Student: What surface does this minibinder cover on its target, a VRR-NUC domain-containing protein from Alphaproteobacteria?

The target is: MAEGDLMRRLQKLASSLGARLFRQQVGMAWVGKVERGPGHFRLAAGDVVIRNARPFHAGFEGMSDLGGWVPVEITHDMIGSTVAVYAQVEVKENGRPTKEQTAWVDAVNNAGGRAGVARNEADLNQILWR

The starting binder is: SKAEMYEGLVRNANKLLLIAQRIAKEKGLVEDDALEQAHQLIFEYPSKVVAGEPASFDDVIEELRELLS

Backbone model:
């Protein structure tokens, strides 16, 4: 089973339960309006034109594969309120997280976020929903 | 230490999520859609700081208000 398939399953589960997780990649990317612009562009399959593009800095060594938020109910004086909590999920079909990945996951949990290593849907539920 | 820096970045990212959520509520936006629009900006912040690039928490807040206006 490919790790990409596991990642899609986890994203689907998160969305079905009210969370949102996005793939996180190390590197720089461009964000902007995707379009075939005026002028005479010839695009191959997979090519895009990005208008009003700006650089987007993605990730660092050890950053988790999936990041986003999970809704968490506030219960004391604000019963029924929901807040979005920072979430970071390292996706591992096989193998172990690196030292850098573990350090990031630990930091997220220590700072009040929700993080862990997920090999399947049950792991994701334990990370996000406890 | 590196652990303390990371923890600070996470706390700031959590604050940015809260701010984006409050902006969405204030403007009557669908919160999940607003957070999806804002997520790249919010998650980019820790990466900029780790890379040593200029990154201001207050500037990100201003950008969120503009993005979700």
């Amino acid at each position: 089973m490919a790790e990409g398939d596991l990642m899609r399953r986890l994203q689907k589960l998160a969305s079905s339960l009210g969370a949102r997780l996005f793939r996180q990649q190390v590197g720089m990317a461009w964000v902007g309006k995707v379009e075939r612009g005026p002028g005479h562009f010839r695009l191959a399959a997979g090519d895009v034109v990005i208008r009003n593009a700006r650089p987007f800095h993605a990730g660092f060594e050890g950053m988790s594969d999936l990041g986003g938020w999970v809704p968490v109910e506030i219960t004391h004086d604000m019963i029924g309120s929901t807040v979005a909590v920072y979430a970071q999920v390292e996706v591992k079909e096989n193998g172990r997280p690196t030292k850098e990945q573990t350090a990031w996951v630990d930091a997220v949990n220590n700072a009040g976020g929700r993080a862990g290593v997920a090999r399947n849907e049950a792991d994701l539920n334990q990370i996000l929903w406890r | 230490s590196k652990a303390e820096m990371y923890e600070g970045l996470v706390r700031n990212a959590n604050k940015l999520l809260l701010i984006a959520q409050r902006i969405a509520k204030e403007k009557g936006l669908v919160e999940d859609d607003a957070l999806e629009q804002a997520h790249q900006l919010i998650f980019e912040y820790p990466s900029k700081v780790v890379a040593g690039e200029p990154a201001s928490f207050d500037d990100v807040i201003e950008e969120l208000r503009e993005l979700l206006s």

Tutor: The binder's first helix lies against a target helix bearing Trp104 and a strand bearing Ala84 and Tyr86. Its second covers the target's Arg20, Phe22, Trp69 and the loop around Phe60. All structures and outcomes here are computed, and none is confirmed by experiment. Each variant is compared with the best design so far, the template.

Student: Would you expect isoleucine in place of Leu35 to loosen the binder's hold?

Tutor: Yes, the predicted hold is far looser. Leu35, on the second helix, rests against the target's Trp69, and the variant has no reliable pose. Isoleucine branches closer to the backbone, which may spoil that fit.

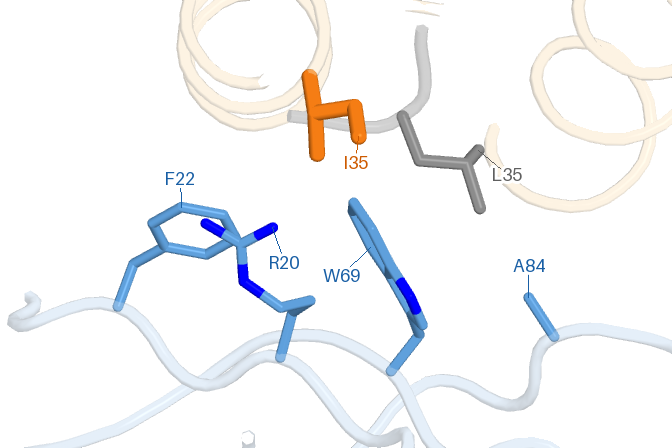
Isoleucine (orange) in place of Leu35 (gray), with the target's Trp69 and Ala84 in blue. Each close-up shows one of several predicted models, with close polar atoms joined by dashes; the text goes by what most predictions agree on, which may be fewer bonds.

Student: Should I prioritize isoleucine in place of Leu17?

Tutor: No, predicted binding falls sharply. Leu17, on the first helix, nestles among the target's Trp69, Ala84 and Tyr86. With isoleucine the binder cannot be placed confidently, suggesting that shape matters here as well as hydrophobicity.

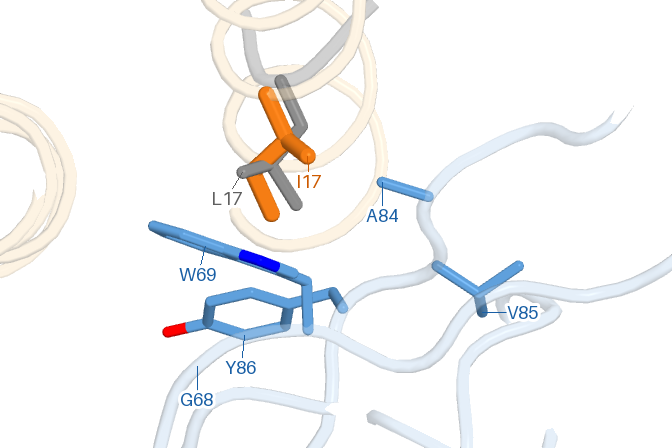
Isoleucine in place of Leu17, with the target's Trp69, Ala84 and Tyr86.

Student: Would ordering glutamate in place of Gln21 give me a better binder?

Tutor: No, a far worse one is predicted, with no dependable pose. Gln21, on the first helix, touches the target's Val83 and hydrogen-bonds to the backbone of Ala84. Glutamate adds charge and cannot donate a hydrogen bond as the amide can, a plausible cause.

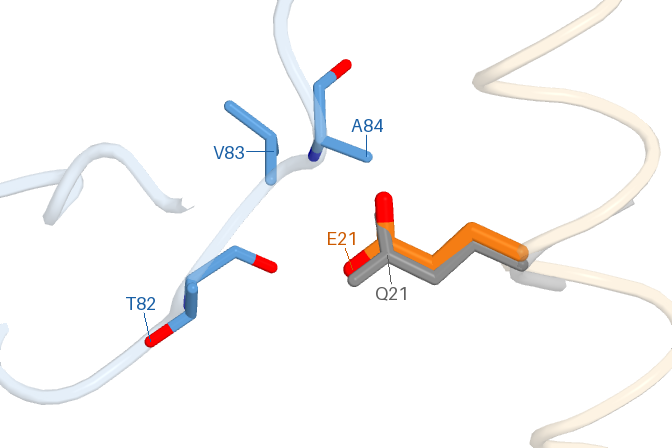
Glutamate in place of Gln21, overlaid on the template's pose, with the target's Val83 and Ala84.

Student: Will the target be bound less tightly with lysine in place of Glu36?

Tutor: No, much more tightly in the prediction, so this becomes the template. Glu36, on the second helix, forms a salt bridge with the target's Arg20, whereas lysine puts a like charge beside it. However, the binder's Asp32 now pairs with Arg20, and its His39 meets the target's Trp69. That rearrangement may outweigh the repulsion.

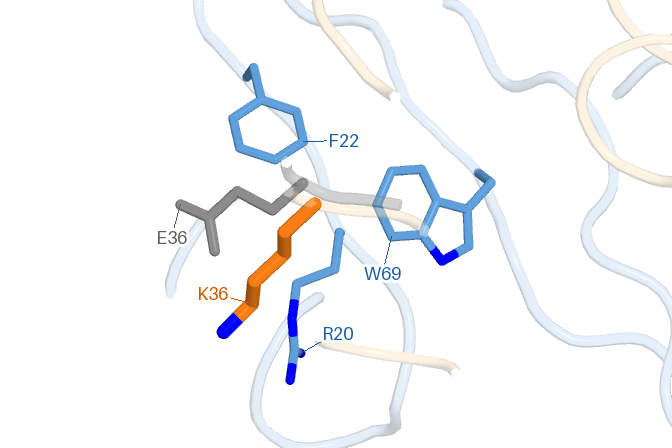
Lysine in place of Glu36, with the target's Arg20, Phe22 and Trp69.

Student: Could histidine in place of Gln21, with aspartate in place of Glu53, weaken the interaction?

Tutor: Yes, it is expected to weaken greatly, leaving the pose uncertain. In this template Gln21 hydrogen-bonds to the target's backbone at Thr82 and Ala84, which a rigid ring may not manage. Glu53, in a binder loop, only grazes the target's His57, but the swaps' effects cannot be separated.

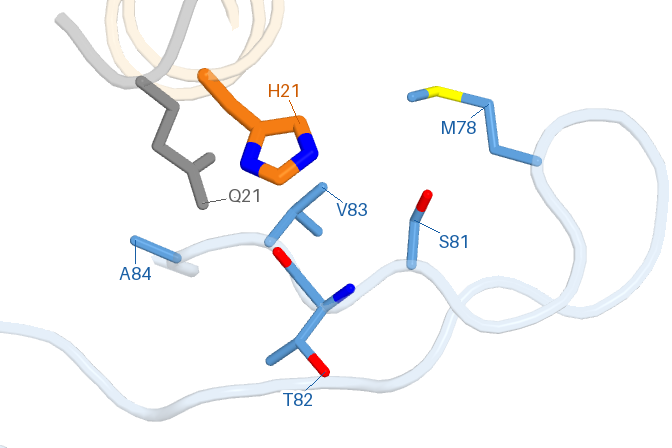
Histidine in place of Gln21, with the target's Thr82, Val83 and Ala84.

Student: Would you expect isoleucine in place of Glu7, plus methionine in place of Gln21, to loosen the hold?

Tutor: Yes, the modelled hold loosens greatly, and no trustworthy pose emerges. Glu7, on the first helix, lies against the target's Ala107 and Ala111 and hydrogen-bonds to Asn110. Both swaps remove hydrogen-bonding groups, so either could be responsible.

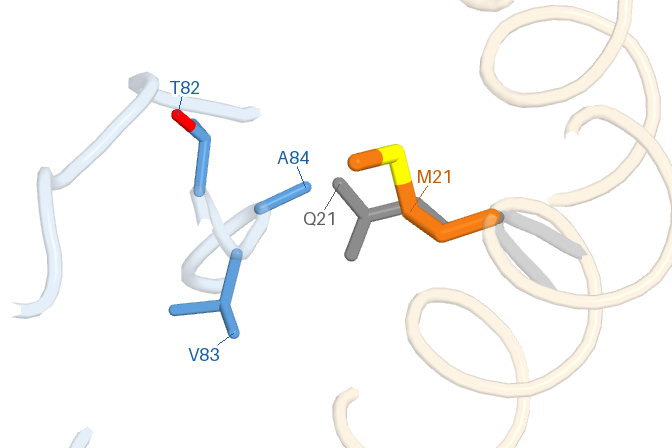
Methionine in place of Gln21, with the target's Thr82, Val83 and Ala84.

Student: Should I prioritize asparagine in place of Asp32, with phenylalanine in place of Glu53?

Tutor: No, predicted binding drops steeply, with no settled placement. Neutral asparagine cannot keep the salt bridge to the target's Arg20. That may be the cause, though a large hydrophobic ring in the binder's loop could contribute too.

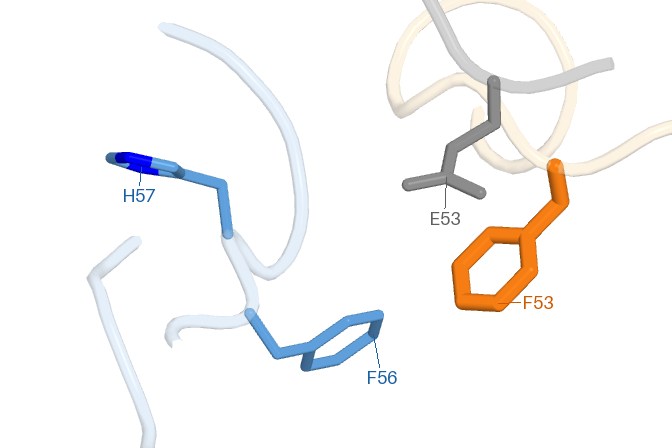
Phenylalanine in place of Glu53, with the target's Phe56 and His57.

Student: Would methionine in place of Gln21, on its own, give me a better binder?

Tutor: No, it is predicted to be far worse. This swap alone is enough to lose a credible pose. Since glutamate also fares badly, the target's backbone around Ala84 probably needs glutamine's amide more than just a side chain of similar length.

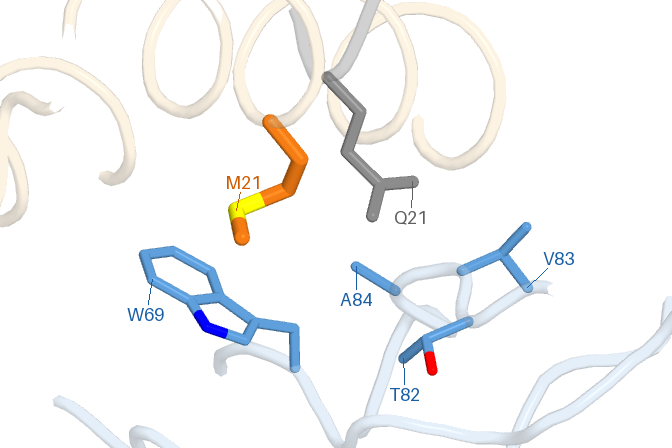
Methionine in place of Gln21, with the target's Trp69, Thr82, Val83 and Ala84.

Student: Will the target be bound less tightly with glutamate in place of Leu17 and arginine in place of Glu53?

Tutor: Yes, far less tightly by prediction, and the pose is unresolved. Glutamate would push a charge into the hydrophobic patch by the target's Trp69 and Tyr86. That seems costly, although arginine's share is unknown.

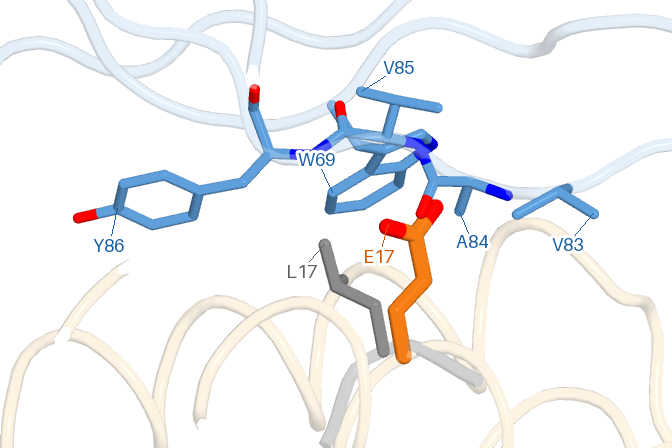
Glutamate in place of Leu17, overlaid on the template's pose, with the target's Trp69, Ala84 and Tyr86.

Student: Could leucine in place of Phe43 weaken the interaction?

Tutor: Unlikely; it is predicted to strengthen it, and the template takes this swap. Phe43, on the second helix, by now only brushes the target's Gln24. Leucine packs against the target's Gln24 and Met63, and its backbone hydrogen-bonds to that of Gly59. The smaller side chain may let the helix settle closer.

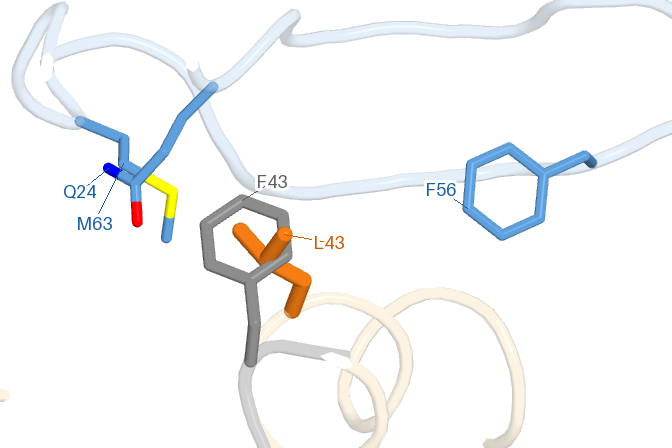
Leucine in place of Phe43, with the target's Gln24, Phe56 and Met63.

Student: Would you expect glutamate in place of Asp32, with asparagine in place of Pro46, to loosen the hold?

Tutor: No, the computed hold tightens, and both swaps join the template. Glu32 keeps the salt bridge to the target's Arg20. Pro46, on the second helix, hardly reaches the target's Phe60, while asparagine rests on it and hydrogen-bonds to Tyr86. The binder's Lys2, Leu9 and Ser47 also gain contacts with the target's Glu100, Trp104 and Ala58, respectively. Removing proline may relax the helix, but neither swap can be credited alone.

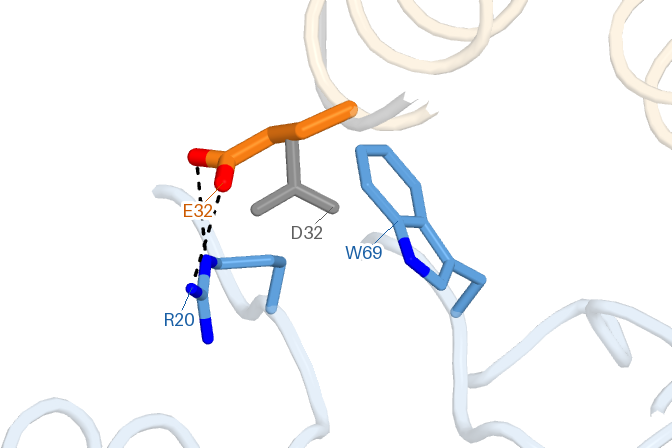
Glutamate in place of Asp32, with the target's Arg20 and Trp69.

Student: Should I prioritize alanine in place of Glu7?

Tutor: There is no particular reason to; predicted binding is about the same, and the template stays. Glu7 lies against the target's Ala107 and Ala111, while alanine only skims Ala111. The binder's Lys2 and Val10 also lose touch with the target's Glu100 and Tyr86, respectively, so these contacts appear dispensable.

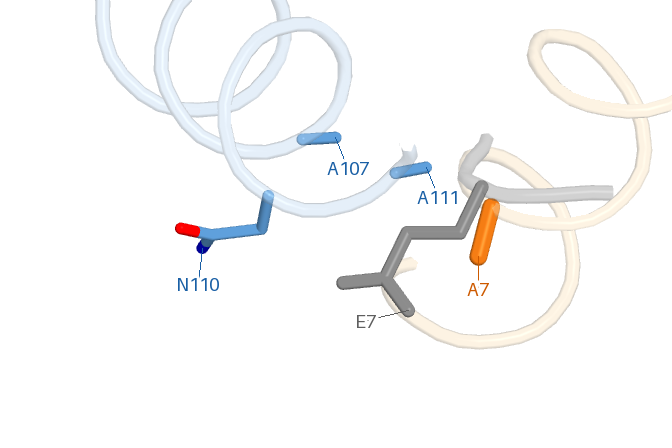
Alanine in place of Glu7, with the target's Ala107, Asn110 and Ala111.

Student: Would ordering proline in place of Ser47 give me a better binder?

Tutor: No, a roughly equivalent one is predicted, so serine stays. Ser47, on the second helix, touches the target's Ala58 and hydrogen-bonds to the backbone of Gly59. Proline simply leans on Gly59, which perhaps compensates.

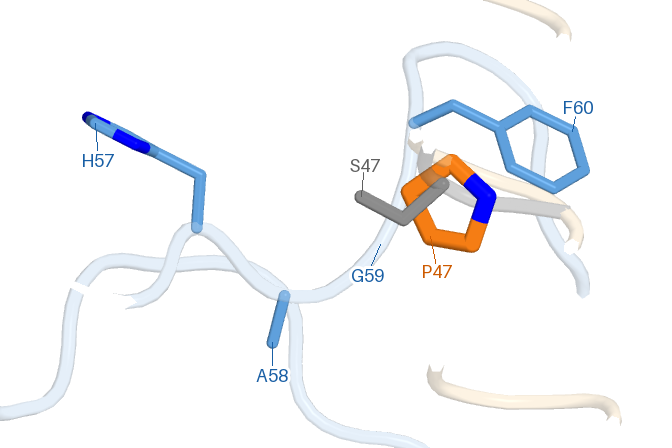
Proline in place of Ser47, with the target's Ala58, Gly59 and Phe60.

Student: Will the target be bound less tightly with methionine in place of Leu9?

Tutor: No, about equally tightly as modelled, and the template is unchanged. Both side chains reach from the first helix to the target's Trp104. Methionine also meets its Phe60, without evident benefit.

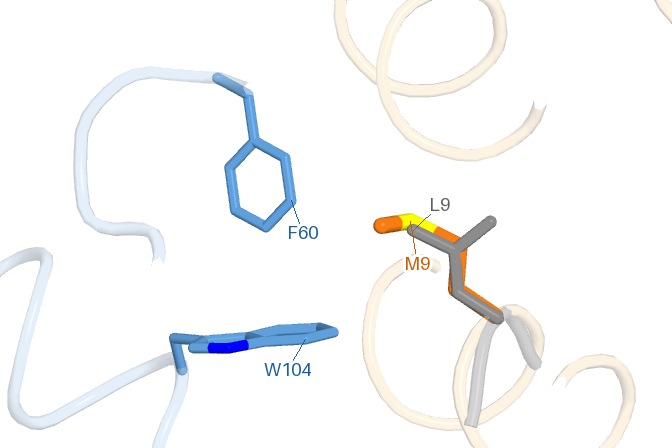
Methionine in place of Leu9, with the target's Phe60 and Trp104.

Student: Could tyrosine in place of Val10 weaken the interaction?

Tutor: Yes, a large weakening is predicted. Val10, on the first helix, fits among the target's Tyr86, Trp104, Val108 and Ala111. Tyrosine loses Trp104 and Val108 and hydrogen-bonds to the target's Gly112 backbone, while the binder's Asn14 loses its own bond there. The ring is probably too large for valine's pocket.

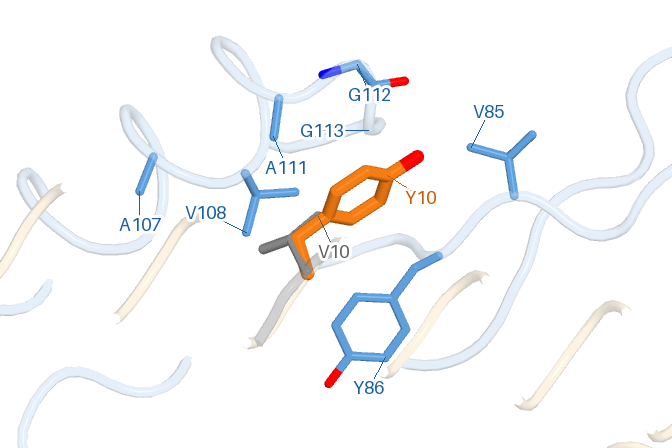
Tyrosine in place of Val10, with the target's Tyr86, Val108, Ala111 and Gly112.

Student: Would you expect asparagine in place of Lys2 to loosen the hold?

Tutor: No, the predicted hold is essentially unchanged, and lysine stays. Lys2, at the start of the first helix, forms a salt bridge with the target's Glu100, while asparagine makes no lasting contact. That bridge seems to add little.

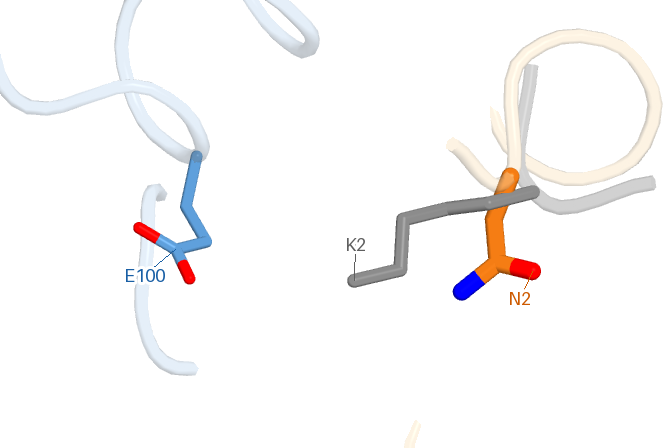
Asparagine in place of Lys2, with the target's Glu100.

Student: Which design comes out best overall?

Tutor: The template carrying Glu32, Lys36, Leu43 and Asn46. It is predicted to bind far better than the start, with a confidently modelled interface.

Its sequence is: SKAEMYEGLVRNANKLLLIAQRIAKEKGLVEEDALKQAHQLILEYNSKVVAGEPASFDDVIEELRELLS

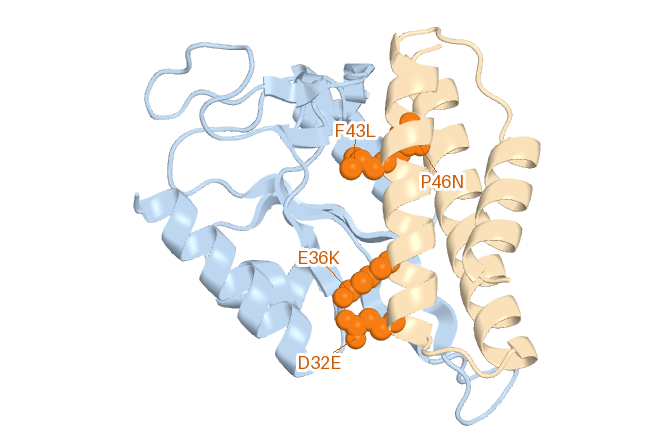
The final complex, with the target pale blue, the binder pale orange and the changed side chains as orange spheres.

Student: So what does this target want from a binder?

Tutor: The predictions favor closely fitted hydrophobic side chains: a compact valine at binder position 10 by the target's Trp104, and leucines at 17 and 35 against its Trp69. They also favor glutamine at 21, bonding to the target's strand backbone.

Along the second helix, they favor an acid at 32 facing the target's Arg20, lysine at 36, leucine at 43 and, tested only alongside Glu32, asparagine at 46. Leu43's contacts do not persist in the final model, so its role is uncertain.

Binder positions 2, 7, 9 and 47 tolerate the single swaps tried. The predictions argue against a bulky ring at 10, isoleucine at 17 or 35, replacing the amide at 21 and, less certainly, adding charge at 17 or removing it at 32.